User: The target is a bacterial holo-[acyl-carrier-protein] synthase.

Target sequence: MILGLGIDLCDVRRMRRQLDNDPDGFAGAVFKPAEIAYCNSKHRPAEHFAARFAAKEAVVKALSAAGGEGSFWQDIEIIRTADGQPRVELGGRLRELADGLGAAGIHLSITHTDDMAAAVAVVEGAVEGPT

Starting nanobody: QVQLQESGGGLVQAGGSLRLSCAASGTLASIKNVGWYRQAPGKQREWVAGIDSGGYTNYADFVKGRFTISRDNAKNTVFLQMNSLKPEDTAVYYCNRIGPPWDDEDAPWGKGTQVTVSS

Predicted starting complex, target first:
């Protein structure tokens, strides 16, 4: 059963400008250290930062649609499996929120061009979700 | 556009405490995420702590356990309680929204509030 769906777009040029202007402040507020290290290892870091930001926003929107409220981007970590697929790791109170909503999984799809990143998130629940 | 203004800084001895205030010119509740940042001389501005509209908090590793961010929407104010201060905490402290630059991302930084921790 789908509990919530979220989509987000992130402009790569705006992300690059933000990272150039405030590299430790903005990135530290939004991304986990492992995410920062991963994105900075890439040929064009801003594309990967934008993709992760869009993913975090899509997850927030999907959880909000499932009845959640409040979220913090650092509690949403985008990690890669060994085969390169993106996966969502929730931490802090956001993990507790998702569990309370009956989330059995959060599915994520990410794509980007040179100029735009997009992500879709789906919160999936079991048949007997909490009420 | 809601503006945020810092206050409460000062000179304090190591081990001491200070409480910083971040006053909103409009409705604070309309700002989803608010952060405290700091900039020491010769260094880049760095994120210190954040709080969302629901009251969830997060902290940079270097201040974990010593600082507490809080939010009072009725007073349109975000606070940073700083305990066990160290000389390394000497910096100008700023508050601002934590958000993507493409909405109201060009919101200017305030003048900040100076915190000086003497040994």
């Amino acid at each position: 059963m789908i509990l919530g769906l979220g989509i987000d777009l992130c402009d790569v040029r705006r992300m690059r400008r933000q990272l150039d202007n405030d590299p430790d402040g903005f990135a530290g507020a939004v991304f986990k250290p492992a995410e920062i290290a991963y994105c900075n290892s890439k040929h064009r870091p801003a594309e990967h930062f934008a993709a992760r930001f869009a993913a975090k926003e899509a997850v927030v929107k999907a959880l909000s649609a499932a009845g959640g409220e409040g979220s913090f981007w650092q509690d949403i970590e985008i990690i890669r499996t060994a085969d390169g697929q993106p996966r969502v790791e929730l931490g802090g109170r956001l993990r507790e929120l998702a569990d309370g909503l009956g989330a059995a999984g959060i599915h994520l799809s990410i794509t980007h061009t040179d100029d735009m990143a997009a992500a879709v998130a789906v919160v999936e629940g079991a048949v007997e979700g909490p009420t | 556009q809601v503006q945020l203004q810092e206050s409460g800084g000062g000179l304090v001895q190591a081990g001491g405490s200070l409480r910083l205030s971040c006053a909103a010119s409009g409705t604070l509740a309309s700002i989803k995420n608010v952060g405290w940042y700091r900039q020491a001389p010769g260094k880049q501005r760095e994120w210190v702590a954040g709080i969302d509209s629901g009251g969830y908090t997060n902290y940079a590793d270097f201040v974990k356990g010593r600082f507490t961010i809080s939010r009072d929407n009725a007073k349109n104010t975000v606070f940073l309680q700083m305990n066990s201060l160290k000389p390394e905490d000497t910096a100008v402290y700023y508050c601002n929204r934590i958000g993507p630059p493409w909405d109201d991302e060009d919101a200017p930084w305030g003048k900040g509030t100076q915190v000086t921790v003497s040994s």

All structures and binding outcomes here are predicted by a model, not measured.

What does Gly50Ile/Asn58Tyr in the binder's CDR2 do, numbering sequentially along each chain?

Advisor: This design is expected to be a weaker binder, so the starting nanobody remains the parent sequence. Originally, Gly50 grazes target Phe72, while Asn58 rests against target Phe72 and Gln74. The model cannot place the altered binder with confidence, so contacts do not explain the loss, and neither swap can be singled out.

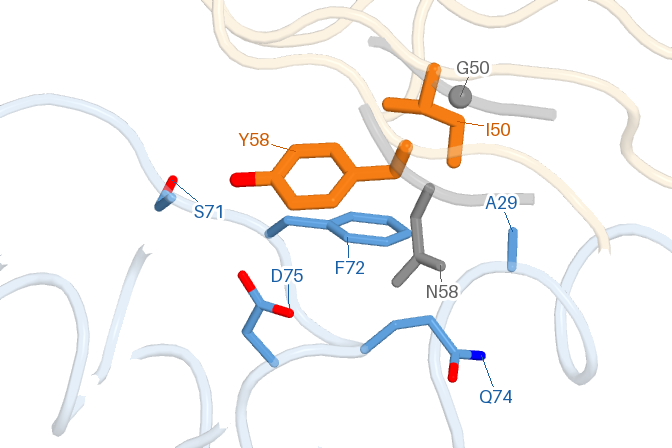
Gly50Ile/Asn58Tyr, with old side chains in gray, new ones in orange, and target residues including Phe72, Gln74 and Asp75 in blue. Only one of the repeated predictions is pictured each time, with dashes for its possible hydrogen bonds; the discussion ignores those that don't recur across predictions.

User: What about Gly99Gln in CDR3?

Advisor: By the model it is more likely to bind, and it becomes the parent sequence. Gly99 brushes target Phe26 and Trp73, and glutamine brushes only Phe26, which explains little. Nearby, binder Pro101 gains packing against target Met15 and Phe53, while binder Trp102 leaves Met15. The benefit may come from how the loop settles.

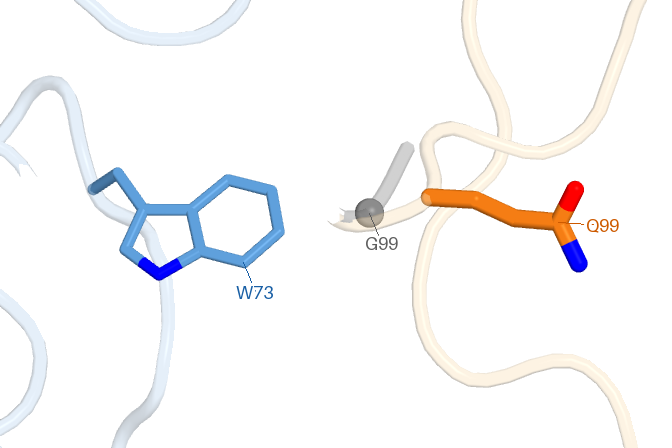
Gly99Gln beside target Trp73.

User: How does Asn58Phe in CDR2 fare?

Advisor: A much stronger binder is expected, and the swap is carried forward. Asn58 lies against target Phe72 and Gln74 and hydrogen bonds to Asp75. Phenylalanine gives up that bond and contacts target Ala29, Trp73 and Gln74. Binder Asn33 also reaches Trp73, and binder Asp52 bonds to the backbone of target Ser71, although binder Arg45 loses its backbone bond to target Gly25. Covering nonpolar surface with an aromatic ring plausibly outweighs the lost bonds.

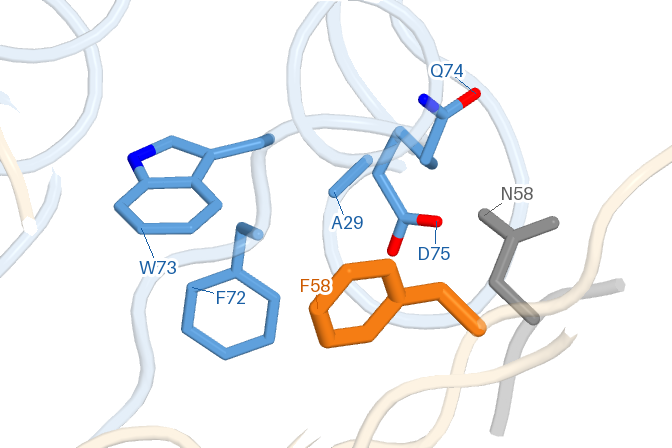
Asn58Phe among target Ala29, Phe72, Trp73, Gln74 and Asp75.

User: And Tyr56Gly, in the same loop?

Advisor: The model makes this design far less likely to bind, and the parent sequence stays. Tyr56 packs against target Phe72 and Asp75, hydrogen bonding to Asp75 and to the backbone of Gln74 and Asp75. Glycine has no side chain to do this and only skims target Arg93. Binder Asp52 also loses its bond to target Ser71, and binder Phe58 leaves target Trp73, suggesting that the tyrosine supports its neighbors.

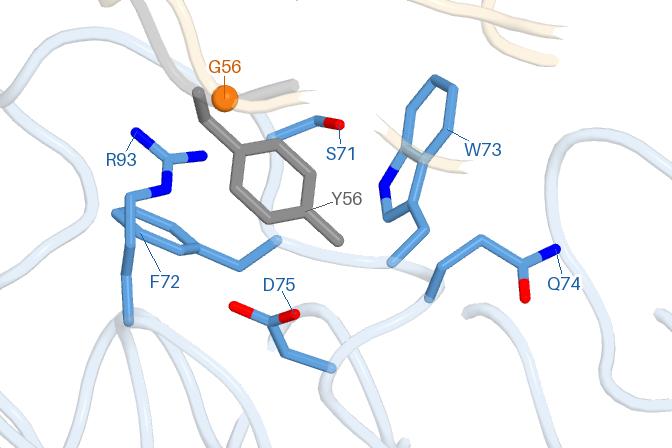
Tyr56Gly with target Phe72, Gln74, Asp75 and Arg93.

User: What happens with Tyr56Phe?

Advisor: It is expected to be a much weaker binder and is dropped. The ring still meets target Phe72, now along with Gly70 and Arg93, but the hydrogen bonds to target Gln74 and Asp75 are gone. Since phenylalanine lacks only tyrosine's hydroxyl, packing alone appears insufficient here.

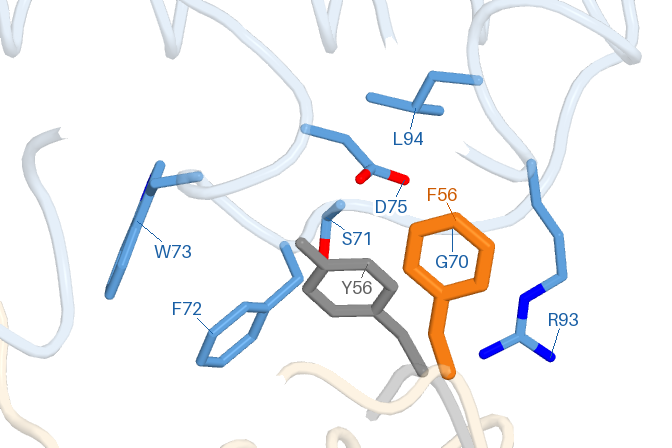
Tyr56Phe with target Gly70, Phe72, Asp75 and Arg93.

User: What about Asn33Ala/Thr57Ala, in CDR1 and CDR2?

Advisor: Binding is less likely, by the model, so neither swap is kept. Asn33 hydrogen bonds to target Ser71 and leans on Trp73, whereas alanine just grazes target Ala29. Binder position 57 has no consistent target contact in either form. The pose shifts: binder Lys32 gains a salt bridge to target Glu57, but binder Asp52 and Tyr56 lose contacts with target Ser71 and Phe72, respectively. Losing the asparagine is a plausible cause, though an indirect effect of Thr57Ala cannot be excluded.

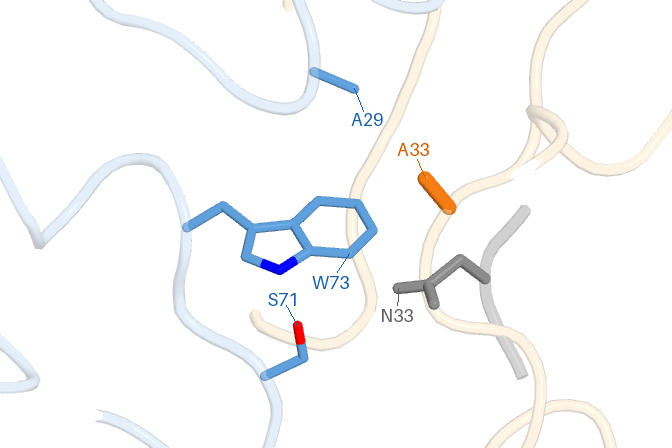
Asn33Ala near target Ala29, Ser71 and Trp73.

User: How does Phe58Ile/Asp104Gly, in CDR2 and CDR3, compare?

Advisor: This design is expected to be a far weaker binder than the parent sequence, which stands. Isoleucine touches target Phe72 in place of the ring's contacts with Ala29, Trp73 and Gln74, and binder Asn33 and Asp52 both lose their bonds to target Ser71. Binder position 104 has only glancing contact with target Arg14 before and after. The contacts point toward the missing ring, but glycine could also loosen CDR3.

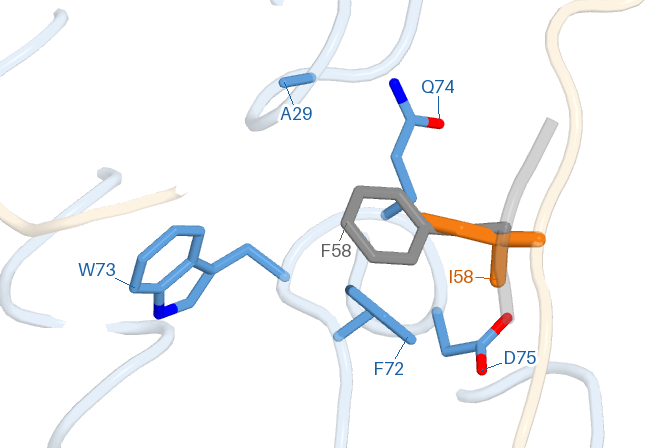
Phe58Ile among target Ala29, Phe72, Trp73 and Gln74.

User: What does Trp102Tyr/Asp106Leu do in CDR3?

Advisor: The pair is expected to make a stronger binder, and both swaps join the parent sequence. Tyr102 keeps tryptophan's backbone hydrogen bond to target Arg14 and adds packing against Phe53. Leu106 reaches target Asn21, where aspartate had no steady partner. Backbone bonds also form from binder Pro100 to target Gln18 and from binder Arg45 to target Gly25, though binder Pro101 leaves target Phe26. The smaller ring and the uncharged leucine may seat the loop better, but their contributions cannot be separated.

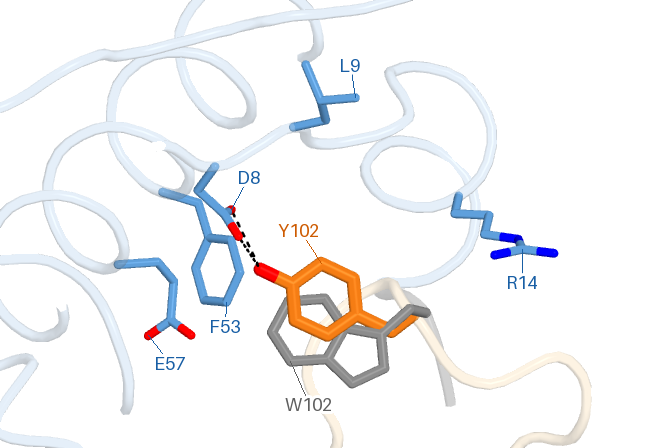
Trp102Tyr with target Arg14, Phe53 and Glu57.

User: What about Tyr56Gln in CDR2?

Advisor: Binding becomes much less likely, by the model, so tyrosine stays. Glutamine only brushes target Gln74 and Asp75, reproducing neither tyrosine's hydrogen bonds to them nor its packing against Phe72. Binder Trp47 and Ile98 also lose touch with target Gln74 and Trp73, respectively. A polar group apparently needs the reach and rigidity of the ring to work here.

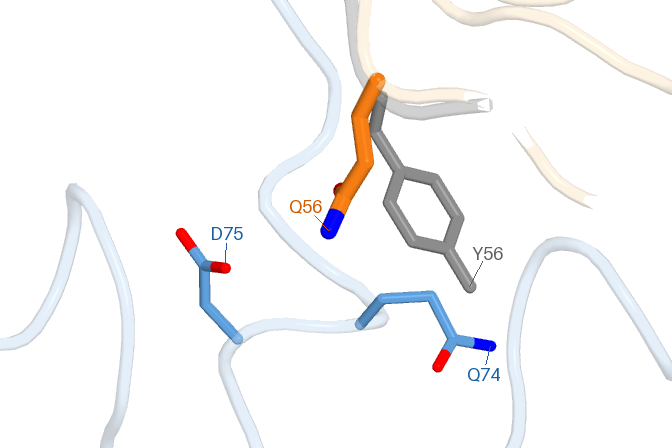
Tyr56Gln near target Gln74 and Asp75, with the old binder laid onto the new pose.

User: And Pro100Leu in CDR3?

Advisor: The model rates it more likely to bind, making it the new parent sequence. Like proline, leucine bonds through its backbone to target Gln18 and sits against Phe53 and Trp73. Binder Asp52, Tyr56 and Phe58 gain packing against target Ser71, while binder Ile98 leaves target Ala29 and Trp73 and binder Gln99 loses a backbone bond to Gln18. Leucine may fit the aromatic patch more closely, though its unchanged partners leave the reason uncertain.

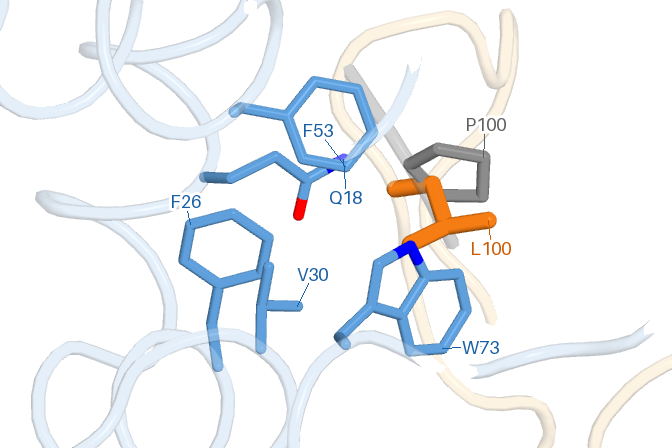
Pro100Leu with target Gln18, Phe53 and Trp73.

User: What comes of Asn33Thr in CDR1?

Advisor: Expected binding is about the same, and the parent sequence keeps asparagine. Threonine preserves both the hydrogen bond to target Ser71 and the contact with Trp73, so its hydroxyl seems able to replace the amide. Binder Ile98 regains target Ala29 and Trp73 without clear benefit.

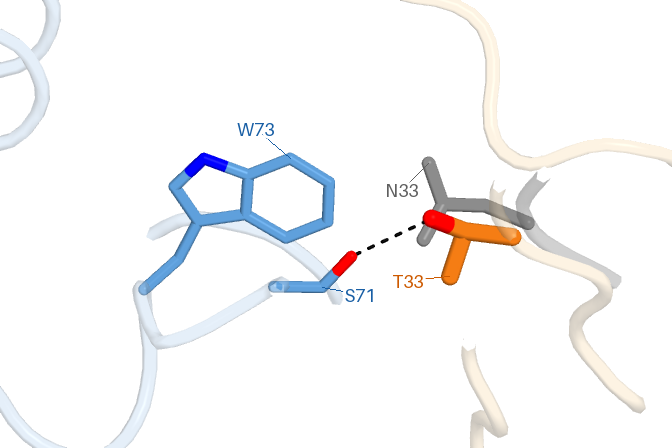
Asn33Thr beside target Ser71 and Trp73.

User: How about Asp104Gln in CDR3?

Advisor: By the model, it is about as likely to bind, and it is not adopted. In the parent sequence, Asp104 now forms a salt bridge with target Arg14 and a backbone hydrogen bond to Arg17. Neutral glutamine keeps only the backbone bond. The salt bridge seems to add little, perhaps because water competes for both charges.

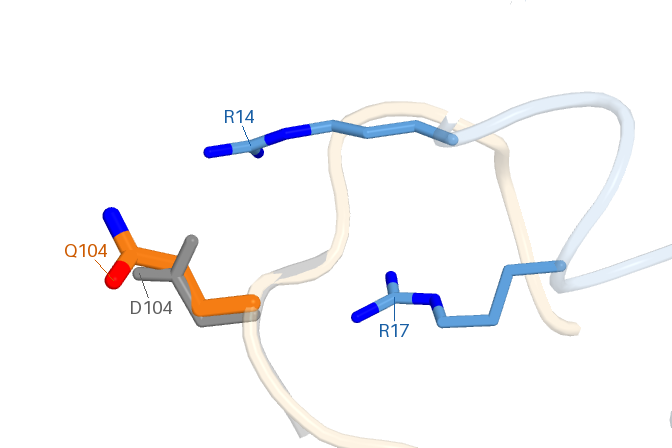
Asp104Gln beside target Arg14 and Arg17.

User: What does Asn33Ser do in CDR1?

Advisor: Neither a stronger nor a weaker binder is expected, so the parent sequence holds. Serine retains the hydrogen bond to target Ser71 but gives up asparagine's packing against Trp73, which binder Ile98 now contacts. This suggests that the bond matters more than the packing at this position.

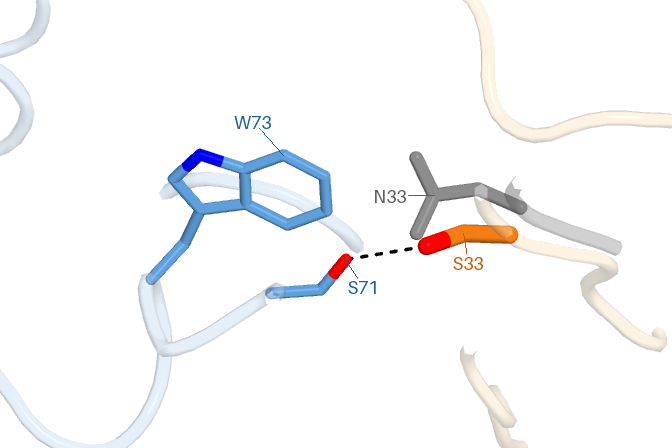
Asn33Ser beside target Ser71 and Trp73.

User: And Asn33Phe?

Advisor: This design is far less likely to bind, by the model, and is set aside. Phenylalanine lies against target Ala29, Ser71 and Trp73, but its ring cannot supply asparagine's hydrogen bond. The pose shifts, and in the binder's framework Tyr37 leaves target Gly25, Gln44 leaves target Asp24, and Arg45 loses its salt bridge with target Asp22. New contacts, including a bond from Tyr37 to Asp22, apparently do not compensate.

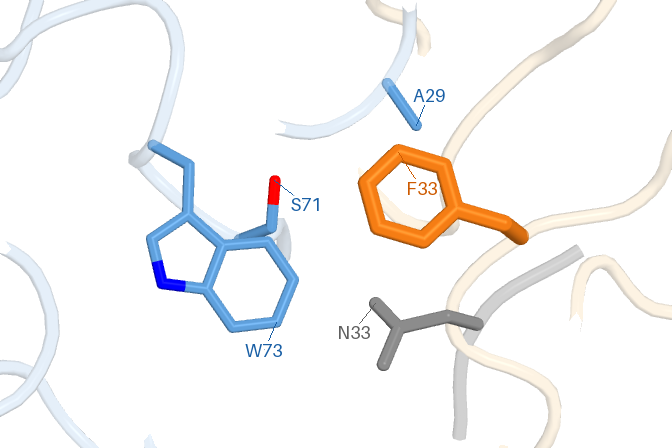
Asn33Phe near target Ala29, Ser71 and Trp73.

User: What about Asp104Glu in CDR3?

Advisor: The modelled likelihood of binding is essentially unchanged, and aspartate stays. Glutamate keeps both the salt bridge to target Arg14 and the backbone bond to Arg17. Together with the glutamine design, this suggests that the position tolerates a longer side chain, charged or not.

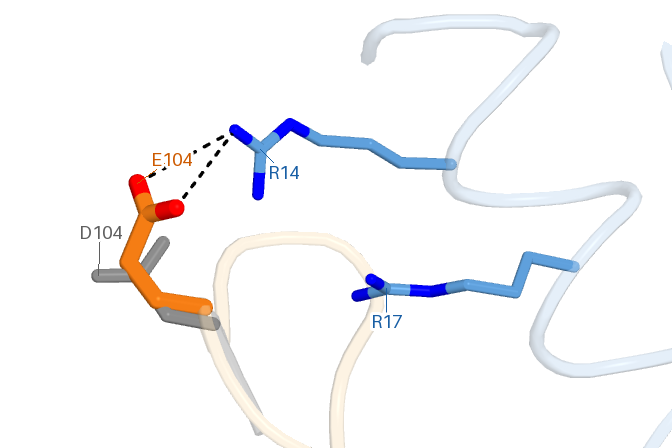
Asp104Glu beside target Arg14 and Arg17.

User: How does Asn33Ile in CDR1 fare?

Advisor: A much weaker binder is expected, so the swap is discarded. Isoleucine keeps the contact with target Trp73 but loses the bond to Ser71. The pose moves, again breaking framework contacts with target Asp22, Asp24 and Gly25. Threonine is similarly branched yet tolerated, so the missing polar group, perhaps with the added bulk, is the likelier cause.

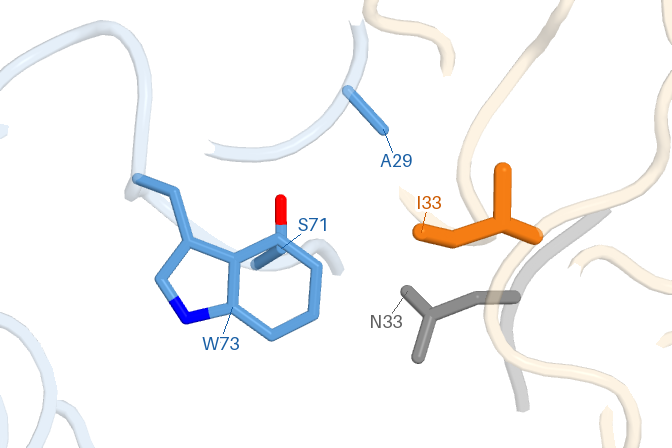
Asn33Ile near target Ala29, Ser71 and Trp73.

User: Which design is best overall, and what does this target want from a binder?

Advisor: The best carries Asn58Phe/Gly99Gln/Pro100Leu/Trp102Tyr/Asp106Leu. It is expected to be a much stronger binder than the starting nanobody, and its interface is predicted with confidence.

Final sequence: QVQLQESGGGLVQAGGSLRLSCAASGTLASIKNVGWYRQAPGKQREWVAGIDSGGYTFYADFVKGRFTISRDNAKNTVFLQMNSLKPEDTAVYYCNRIQLPYDDELAPWGKGTQVTVSS

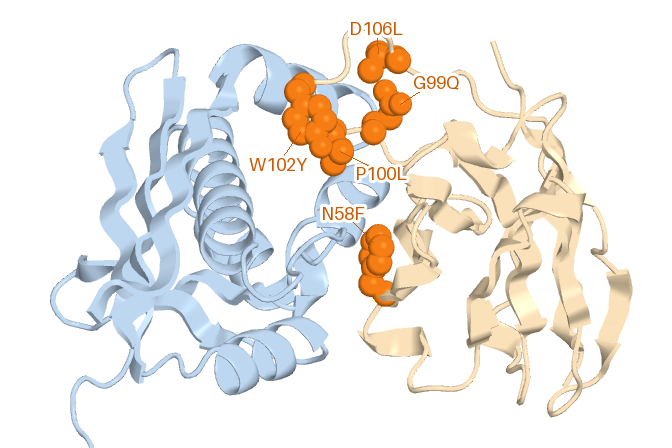
The whole final complex, with the target in pale blue, the binder in pale orange, and side chains that differ from the start as orange spheres.

The predictions favor aromatic packing combined with specific hydrogen bonds along the target stretch from Ser71 to Asp75. Binder position 56 does best with tyrosine, which lies against target Phe72 and bonds to Asp75. Binder position 58 favors phenylalanine, against target Ser71, Trp73 and Gln74. Binder position 33 suits a small polar residue, whether asparagine, threonine or serine, that bonds to target Ser71 alongside binder Asp52.

In CDR3, the predictions favor Gln99 and Leu100, with Tyr102 and Leu106 supported only as a pair. Binder Leu100, Pro101 and Tyr102 gather around target Phe53, while the loop's backbone bonds to target Arg14, Arg17 and Gln18. Binder position 104 accepts aspartate, glutamate or glutamine. Framework Tyr37, Gln44, Arg45 and Trp47 cover the target region from Asp22 to Ala29, although no swap tests them.

The changes to avoid, by the model, are removing the ring or hydroxyl of binder Tyr56 and putting a bulky nonpolar residue at position 33. Alanine at 33 and isoleucine or tyrosine at 58 also appear in designs predicted to be weaker, but only together with another swap.